# A minibinder against a DUF1868 domain-containing protein

The target is a DUF1868 domain-containing protein from Pseudomonadota.

Target sequence: MKGTLLTLAGMATSMSRAADHLPNDTGRKFAADGRVLPFRGNTIICHLPQQEKDSDAFDALLDIYRALPAEPWARNVTALPPSSYHMTVFGGANDKARRYPLWPAGLPLDMPIEECDRILADRLRQFRLGEDASPYRMRVDPAEPSAKEKPLTLRLLSADEDTETRLRRLRDRLSQVTGIHEPDHERYGFHITLGYQFAPLTDDEDAAWRRSLAAWKTTIAQRVPVITLGNPEYCLMNDMFAFRRQFYLT

Starting binder sequence: SEERKQELMKKLAELLSKFQAKHPDSLNKIDFDEIDYDNPTDEELYELIAFYLANKKKFSKEDAKEAERLIDLIDEESDESVFDYFRI

Predicted complex (target, then binder):
């Protein structure tokens, strides 16, 4: 009897700890079974070019997408549709973060998201990129991922000082025009998201994805030393699968 | 550790509570008595961070430095970056 009770208490404690360590986006962007959840909002992004002379980065990322089902950790992540691949320049407003300064300054926190979308669109149609326009020359960050990073996030660095200066200045100007100021705004890490982890990984699975990412980054850096991106797009989203371009910033 | 993270959250909340009491026009007002500091949620942590960020310009230089120090320490004790919660 005592051993049975201790076993049940241990199982309950273990299950509680597992539930307490779910990835942050589980229950927000993806369900615990990997289904995409509603995530309504707007954003300012550069889609990866999928055709023409600048599609070599997209083609290289498709090789990761093709390889993903064979990975031992694949059952714990949802791969994004390749059509969604982009680099975020500046995050917009969304239904999960109706708090200042993540919500536009001066807009009521209970405003319908569709009205917020229209107000931001009106401001951004009048906004001019000026000296901060594309091209943005990016490169894969060769650094090993930190202990806190998740699989399928491909970190980017600006390939030159001019791109870095223009992107950081652009982000400041977008913060002013939208009234949004994200935490860590000045240190924002550019990246491309290829998928989301929705369930915990074992230590072996964690080691496996880190090895695979290192190999993939080496291949991408050799094939595509510079990833060239165009002007940012104002996009609306209903979930993480598709970012619906309304217009390019010009 | 989780225990250390909870201690840091209590200190942050004390700093923000004192600020809120002095500034009735604060944005994102928090009911600090509703937070369960022995088992805080990620949402409650992010609410504290958002409060600081929304009111940052009204904090004294000393209090802003302390709030940011506490947030950085909480981030160090967290399994995932606390700043990633707000992205996208």
């Amino acid at each position: 009897m005592k051993g049975t009770l201790l076993t049940l208490a241990g199982m309950a404690t273990s299950m509680s700890r597992a539930a307490d360590h779910l990835p942050n986006d589980t229950g927000r962007k993806f369900a615990a079974d990997g289904r995409v959840l509603p995530f309504r909002g707007n954003t300012i992004i550069c889609h990866l070019p999928q055709q023409e002379k600048d599609s070599d980065a997209f083609d290289a990322l498709l090789d990761i997408y093709r390889a993903l089902p064979a990975e031992p950790w694949a059952r714990n992540v949802t791969a994004l549709p390749p059509s969604s691949y982009h680099m975020t320049v500046f995050g917009g407003a969304n239904d999960k973060a109706r708090r200042y300064p993540l919500w536009p300054a001066g807009l009521p926190l209970d405003m319908p998201i569709e009205e917020c979308d229209r107000i931001l669109a009106d401001r951004l149609r009048q906004f001019r990129l000026g000296e901060d326009a594309s091209p943005y020359r990016m490169r894969v960050d060769p650094a090993e991922p930190s202990a806190k990073e998740k699989p399928l996030t491909l970190r980017l660095l600006s390939a030159d000082e001019d791109t870095e200066t223009r992107l950081r200045r652009l982000r400041d100007r977008l913060s002013q025009v939208t009234g949004i100021h994200e935490p860590d705004h000045e240190r924002y890490g550019f990246h491309i998201t290829l998928g989301y982890q929705f369930a915990p990984l074992t230590d072996d699975e964690d080691a496996a994805w880190r090895r695979s990412l290192a190999a993939w980054k080496t291949t991408i850096a050799q094939r595509v030393p510079v990833i060239t991106l165009g002007n940012p797009e104002y996009c609306l989203m209903n979930d993480m699968f598709a970012f619906r371009r309304q217009f390019y910033l010009t | 550790s989780e225990e250390r993270k909870q201690e840091l959250m209590k200190k942050l909340a004390e700093l923000l509570s004192k600020f809120q009491a002095k500034h009735p026009d604060s944005l994102n007002k928090i009911d600090f008595d509703e937070i369960d500091y022995d088992n805080p949620t990620d949402e409650e942590l992010y609410e504290l961070i958002a409060f600081y960020l929304a009111n940052k310009k009204k904090f004294s230089k000393e209090d802003a430095k302390e709030a940011e120090r506490l947030i950085d320490l909480i981030d160090e004790e967290s399994d995932e970056s606390v700043f990633d919660y707000f992205r996208i």

All structures and binding effects described here are predicted by computation, and none has been measured.

## Helix 2 and the flanking loops

The first variant changes the binder's Glu47 to Asp and Ser81 to Asp. Glu47, in helix 2, packs against target Arg99, while Ser81, in the C-terminal loop, only grazes target Asn24 and Lys148. Predicted binding is essentially unchanged, so the starting design remains the incumbent, the best design so far. Asp47 forms a salt bridge with Arg99, Asp81 stays peripheral, and binder Glu80 gains a hydrogen bond to Asn24. An exposed ion pair may barely repay the cost of stripping water from its charges.

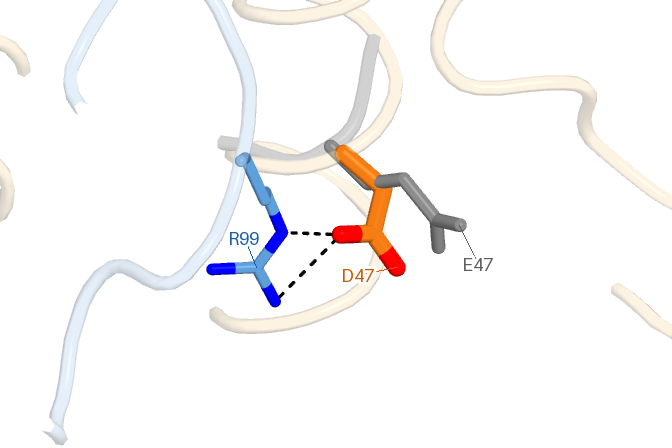
Glu47 to Asp beside target Arg99, with the old side chain in gray, the new one in orange and target residues in blue. Only one of the repeated predictions is pictured each time, with dashes for its possible hydrogen bonds; some don't hold up in repeat predictions, and the text doesn't count them.

Next, Ser81 to Asp is tested alone, at the same light contact with target Asn24 and Lys148. The prediction hardly moves, and the substitution is dropped. Binder Glu80 again gains its hydrogen bond, but Asp81 makes no salt bridge with Lys148, probably because it lies too far toward the rim.

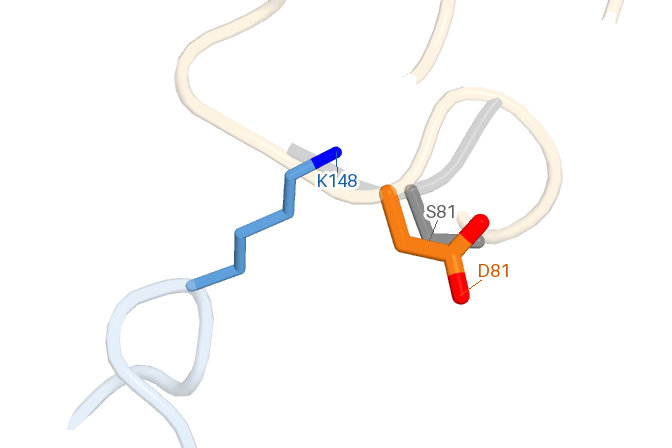
Ser81 to Asp, shown with target Lys148.

Leu27 to Tyr is paired with Leu53 to Met. Binder Leu27, in a loop, rests on target Tyr100, and Leu53, in helix 2, lies against target Pro101 and Pro183. This variant is on a par with the incumbent in predicted binding and is set aside. Met53 keeps the proline contacts, and binder Ile49 reaches Pro183, but Tyr27 only brushes Tyr100. Binder Asn28 and Glu80 also lose packing on target Tyr100 and Lys150, respectively, so gains and losses may cancel.

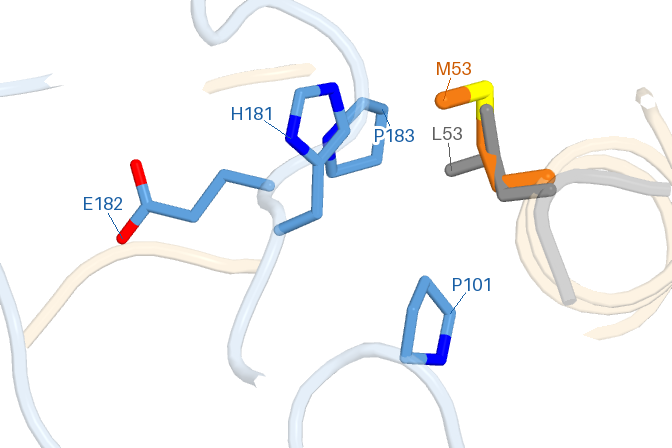
Leu53 to Met among target Pro101, His181, Glu182 and Pro183.

## Contacts with target Tyr100 and Asn24

The binder's loop residue Asn28 packs against target Tyr100 and hydrogen-bonds to its backbone. Changing Asn28 to Gly gives a poorer predicted binder, and Asn stays. Glycine makes no lasting contact with the target. The likely cost is the loss of a well-placed amide, perhaps compounded by a more flexible loop.

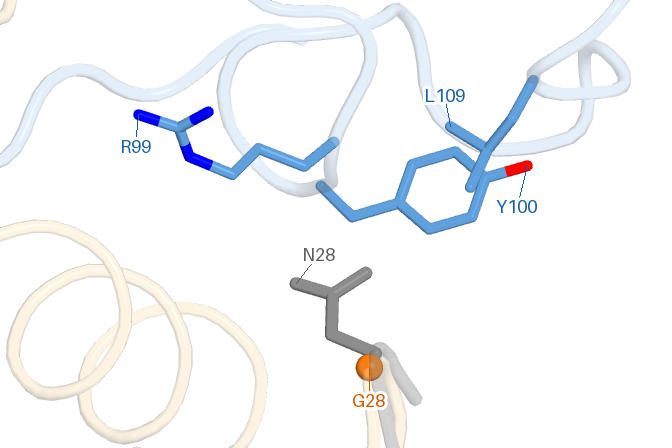
Asn28 to Gly near target Arg99, Tyr100 and Leu109.

Another single substitution is Glu80 to Val, in the binder's C-terminal loop. Glu80 packs against target Pro23, Asn24 and Lys150, hydrogen-bonds to the Asn24 backbone and forms a salt bridge with Lys150. With valine, predicted binding is weaker, so the incumbent stands. Only the packing on Asn24 survives. A short, nonpolar side chain can neither accept a hydrogen bond nor pair with lysine, which plausibly explains the loss.

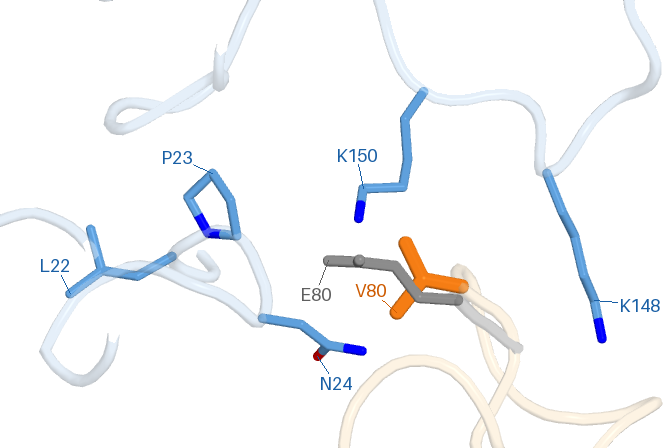
Glu80 to Val, with target Leu22, Pro23, Asn24, Lys148 and Lys150.

## Around target Lys148 and Arg28

The next variant combines Ser78 to Trp with Tyr85 to Phe, both in the binder's C-terminal loop. Ser78 scarcely meets target Lys148, while Tyr85 lies against target Arg28 and hydrogen-bonds to it through its own backbone. The predicted stability of the complex stays about level, and neither substitution is kept. Phe85 preserves both interactions. Trp78 gains a backbone hydrogen bond to Lys148, but its large ring finds no packing on the target and so probably adds little.

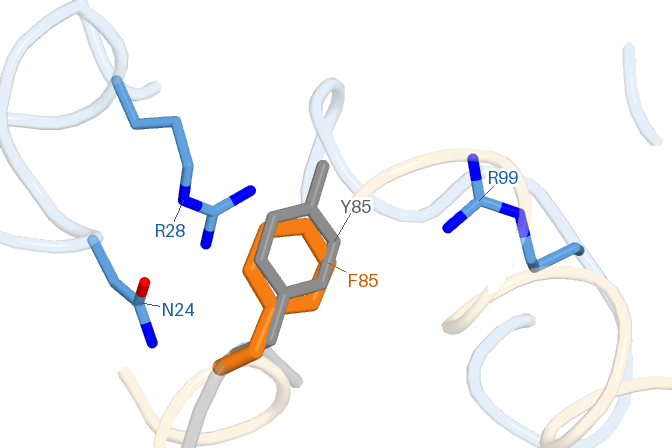
Tyr85 to Phe, with target Asn24, Arg28 and Arg99.

Asp75 to Tyr is then tried with Ser81 to Asp. Binder Asp75, in helix 3, holds target Lys148 through a salt bridge and a backbone hydrogen bond, while Ser81 only skims the target. Predicted binding is much the same, leaving the incumbent in place. Tyr75 keeps the backbone bond and packs against the lysine, and Asp81 remains marginal. Binder Glu80 and Tyr85 add hydrogen bonds to target Asn24 and Arg28, respectively. The salt bridge appears replaceable, at least in this combination.

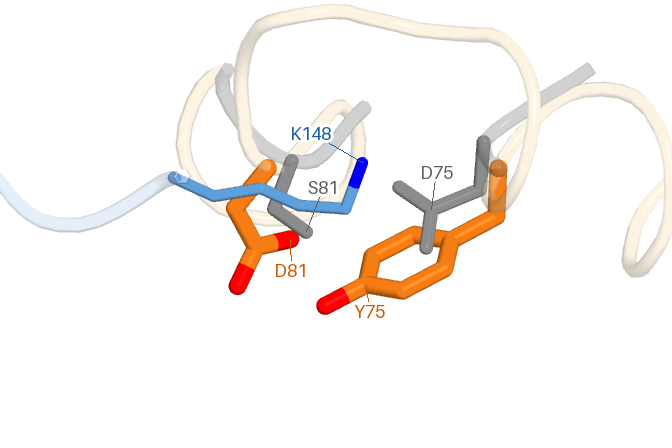
Asp75 to Tyr and Ser81 to Asp, shown with target Lys148.

## The target surface around Leu102 and Tyr100

Asp75 to Thr now accompanies Phe86 to Leu. Binder Asp75 pairs with target Lys148, and Phe86, in the C-terminal loop, sits against target Leu102 and Pro183. The result is a far poorer predicted binder, and it is discarded. No reliable binding arrangement emerges, so new contacts cannot be assigned. Since position 75 tolerates Tyr, suspicion falls on the loss of the broad Phe86 ring from a hydrophobic patch. However, β-branched threonine is unfavorable in helices and could also be responsible.

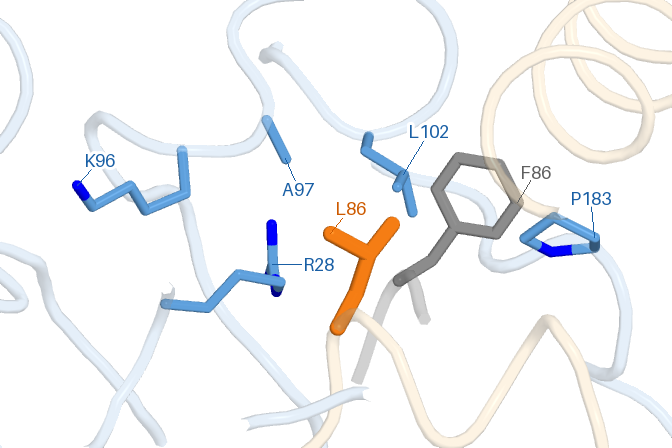
Phe86 to Leu, with target Arg28, Lys96, Ala97, Leu102 and Pro183.

In binder helix 2, Tyr46 to Lys is combined with Ala54 to Tyr. Tyr46 has only a glancing contact with target Asn24, whereas Ala54 packs against target Tyr100. The pair is predicted to destabilize the complex greatly and is not kept. Again, the binder cannot be placed with confidence. A tyrosine may not fit where a methyl group meets the target, or Lys46 may be unwelcome near the target's arginines. This variant cannot separate those explanations.

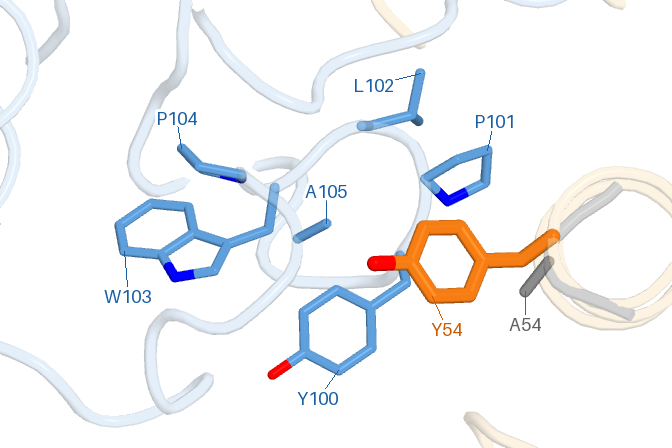
Ala54 to Tyr, with the variant laid onto the earlier design's pose beside target Tyr100, Pro101, Leu102, Trp103, Pro104 and Ala105.

## Target Arg28, Arg99 and Tyr188

Tyr85 to Phe returns on its own, removing the hydroxyl from the binder ring that lies against target Arg28. It makes no real difference to predicted binding, and Tyr is retained. Phe85 keeps the packing and the backbone hydrogen bond to Arg28, and also touches target Asn24. The ring and main chain seem to do the work here.

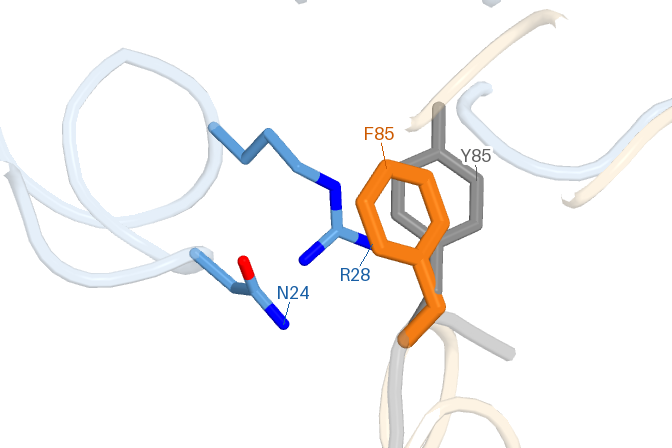
Tyr85 to Phe next to target Asn24 and Arg28.

The following variant changes Asn28 to Asp and Glu76 to Tyr. Binder Asn28 packs on target Tyr100 and bonds to its backbone, while Glu76, in helix 3, hardly reaches target Lys148. Predicted binding is weaker, and the incumbent holds. Asp28 only grazes target Arg99, Tyr100 and Leu109, and Tyr76 remains peripheral. Binder Asp84 gains a salt bridge with target Lys150, but binder Glu47 and Glu80 lose packing on Arg99 and Lys150, respectively. Like glycine, aspartate lacks a side-chain hydrogen-bond donor, so losing the amide would explain both results at position 28, although Tyr76 may contribute.

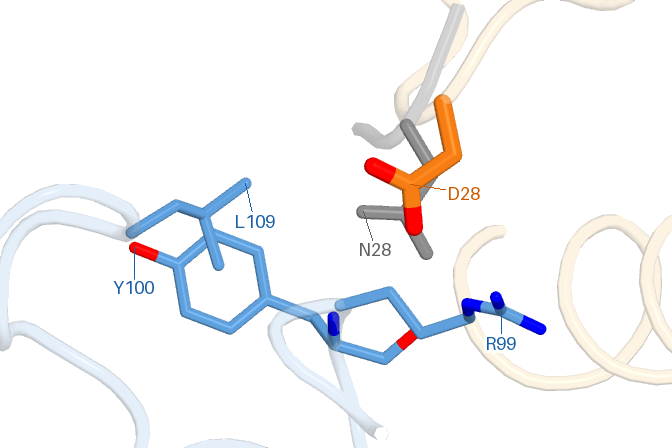
Asn28 to Asp near target Arg99, Tyr100 and Leu109.

Glu43 to Asp is tested with Arg87 to Trp. Binder Glu43, in helix 2, is barely in contact with target Arg99. Arg87, near the C-terminus, packs on target Tyr188 and makes a backbone hydrogen bond to target Lys29. This variant is a better predicted binder and becomes the incumbent, carrying both substitutions forward. Asp43 forms a salt bridge with Arg99. Trp87 keeps the earlier contacts and extends to target His191, while binder Tyr85 gains packing on Asn24. A broad indole plausibly suits this aromatic surface, but either substitution could account for the gain.

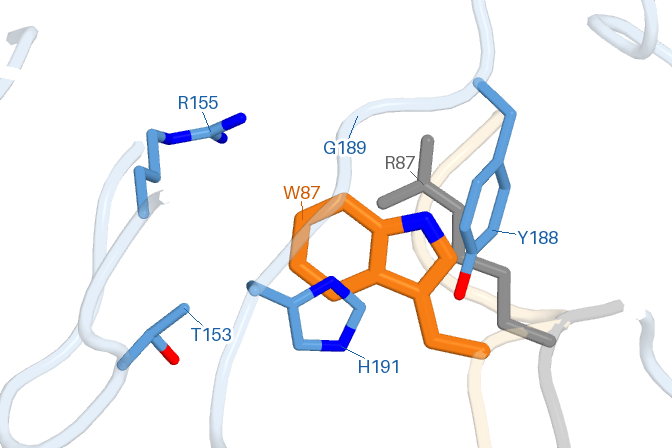
Arg87 to Trp, with target Thr153, Arg155, Tyr188, Gly189 and His191.

## Along the target's Pro183 loop

Leu27 to Thr and Asp75 to Lys are introduced together. Binder Leu27 rests on target Tyr100, and Asp75 pairs with target Lys148. Predicted binding is far weaker, and both substitutions are dropped. Thr27 loses steady contact with the target, and binder Tyr85 leaves Asn24. Lys75 keeps the backbone bond to Lys148, which binder Glu76 now bonds to as well. It also forms a salt bridge with target Asp184, but sits close to the positive charge of target Arg187. That repulsion may matter, as may a small polar residue at position 27, though the earlier Tyr27 variant tolerates reduced contact there.

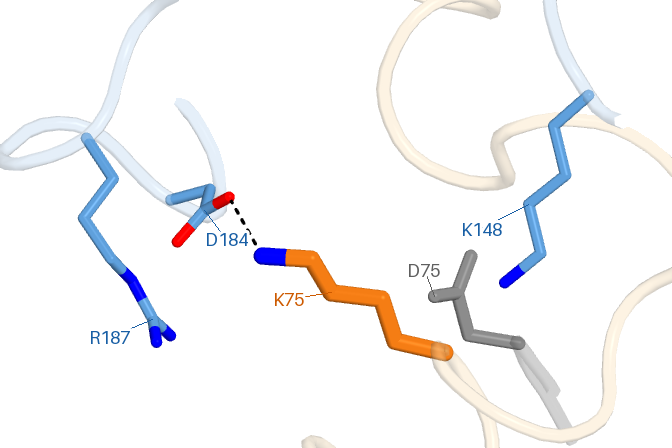
Asp75 to Lys among target Lys148, Asp184 and Arg187.

Back in binder helix 2, the substitutions are Asp42 to Gln and Leu53 to Glu. Asp42 only brushes target Asn24, and Leu53 packs on target Pro101 and Pro183. Together they are predicted to stabilize the complex, making this variant the incumbent. The longer, neutral Gln42 packs against Asn24 and hydrogen-bonds to it. Glu53 keeps both proline contacts, presumably through its methylene groups. Binder Asp72 gains a salt bridge with target Arg187, while binder Tyr85 loses its packing on Asn24. The added reach of Gln42 is a plausible explanation, but neither substitution is tested alone.

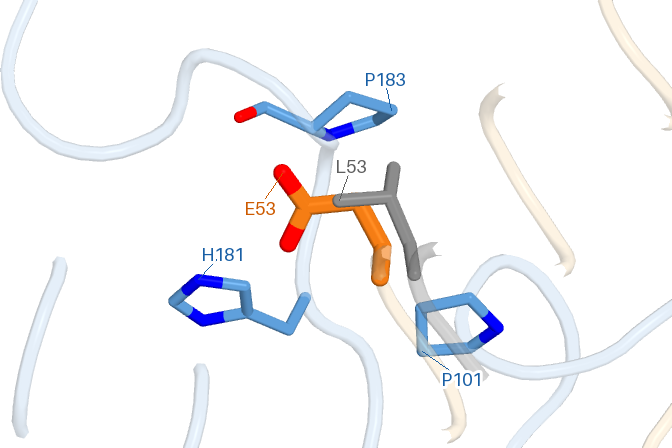
Leu53 to Glu against target Pro101, His181 and Pro183.

## Target Asn24 and the binder's C-terminus

Tyr46 to Ala removes a ring from binder helix 2 that barely meets target Asn24. Predicted binding is stronger, and Ala46 joins the incumbent. Alanine itself makes no steady contact, so the benefit appears indirect. Binder Tyr85 regains packing on Asn24, and binder Ile88 gains a backbone hydrogen bond to target Lys29 and packing on target Gly91. Meanwhile, Glu80 leaves target Pro23, and Tyr85 loses a hydrogen bond to target Arg28. Removing bulk may let the C-terminal loop settle more favorably. This also suggests that losing the ring was not what harmed the Lys46 and Tyr54 variant.

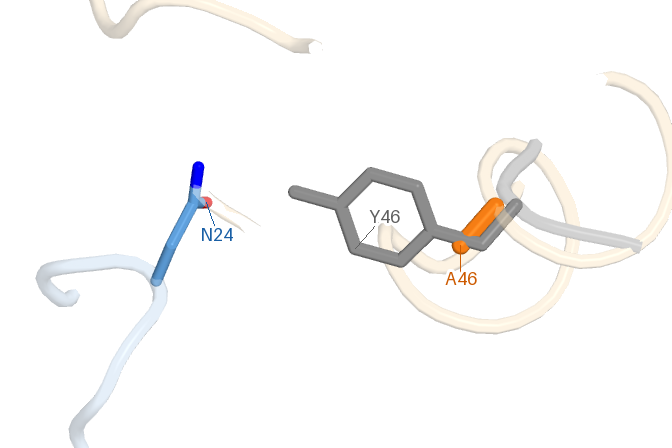
Tyr46 to Ala, shown with target Asn24.

Glu76 to Lys is paired with Ile88 to Met. Binder Glu76 just skims target Lys148. The terminal Ile88 packs against target Phe39, Gly91, Gly92 and Met237, with its backbone bonded to target Lys29. This variant is neither a better nor a poorer predicted binder, so the incumbent is kept. Lys76 stays peripheral, and binder Tyr85 regains a hydrogen bond to target Arg28. Met88 gives up Phe39 and the Lys29 bond but reaches target Thr43 and Asn94, apparently trading one set of contacts for a comparable one.

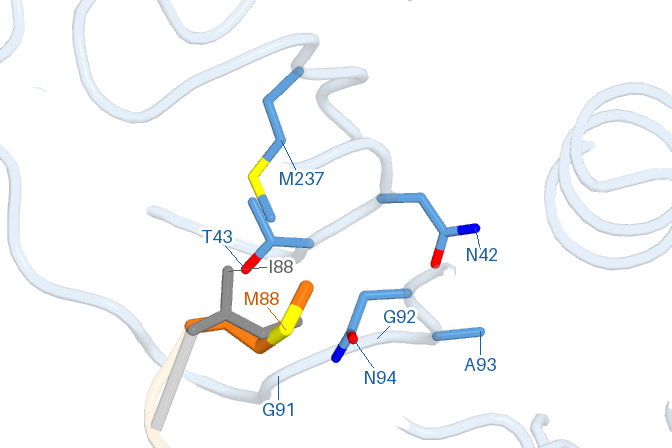
Ile88 to Met, with target Asn42, Thr43, Gly91, Gly92, Ala93, Asn94 and Met237.

## What the target wants from a binder

The best design overall carries Asp42 to Gln, Glu43 to Asp, Tyr46 to Ala, Leu53 to Glu and Arg87 to Trp. It is a far better predicted binder than the starting design, and its interface is modelled with confidence.

Final binder sequence: SEERKQELMKKLAELLSKFQAKHPDSLNKIDFDEIDYDNPTQDELAELIAFYEANKKKFSKEDAKEAERLIDLIDEESDESVFDYFWI

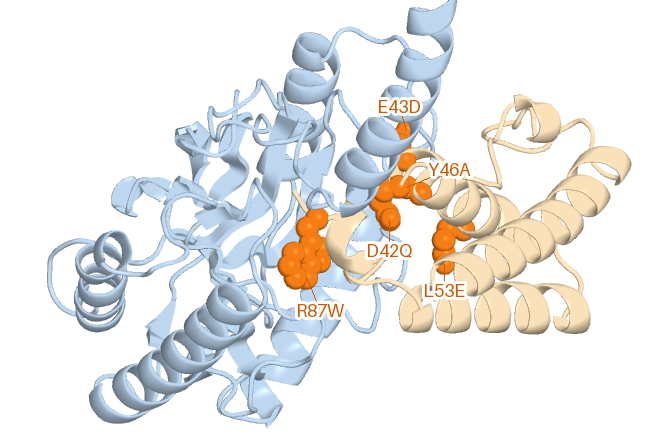
The whole final complex, with the target in pale blue, the binder in pale orange and side chains that differ from the start as orange spheres.

The predictions favor a binder whose C-terminal loop lays large hydrophobic side chains along the target. Binder Phe83 meets target Pro183 and Asp184, Tyr or Phe at position 85 meets Arg28, and Phe86 covers Leu102 and Pro183. Trp87 lies against target Tyr188 and His191, and Ile or Met at position 88 sits by Gly91, Gly92 and Met237. Among polar residues, single substitutions support keeping the binder's Asn28 amide and Glu80 carboxylate, which bond to the backbones of target Tyr100 and Asn24, respectively.

In binder helix 2, the predictions favor a small residue at position 46. With less certainty, because the evidence comes from paired substitutions, they favor Gln42 beside target Asn24, Asp43 beside target Arg99 and a small Ala54 against target Tyr100. Position 53 accepts Leu, Met or Glu against the target's prolines, and rim positions 78 and 81 show little preference among the residues tried.

The clearest things to avoid are removing the Asn28 amide and the Glu80 carboxylate. The largest predicted losses come from pairs: Thr75 with Leu86, Lys46 with Tyr54, and Thr27 with Lys75. These counsel caution about shrinking Phe86, crowding position 54 or placing positive charge near target Arg187, although none of those causes is isolated.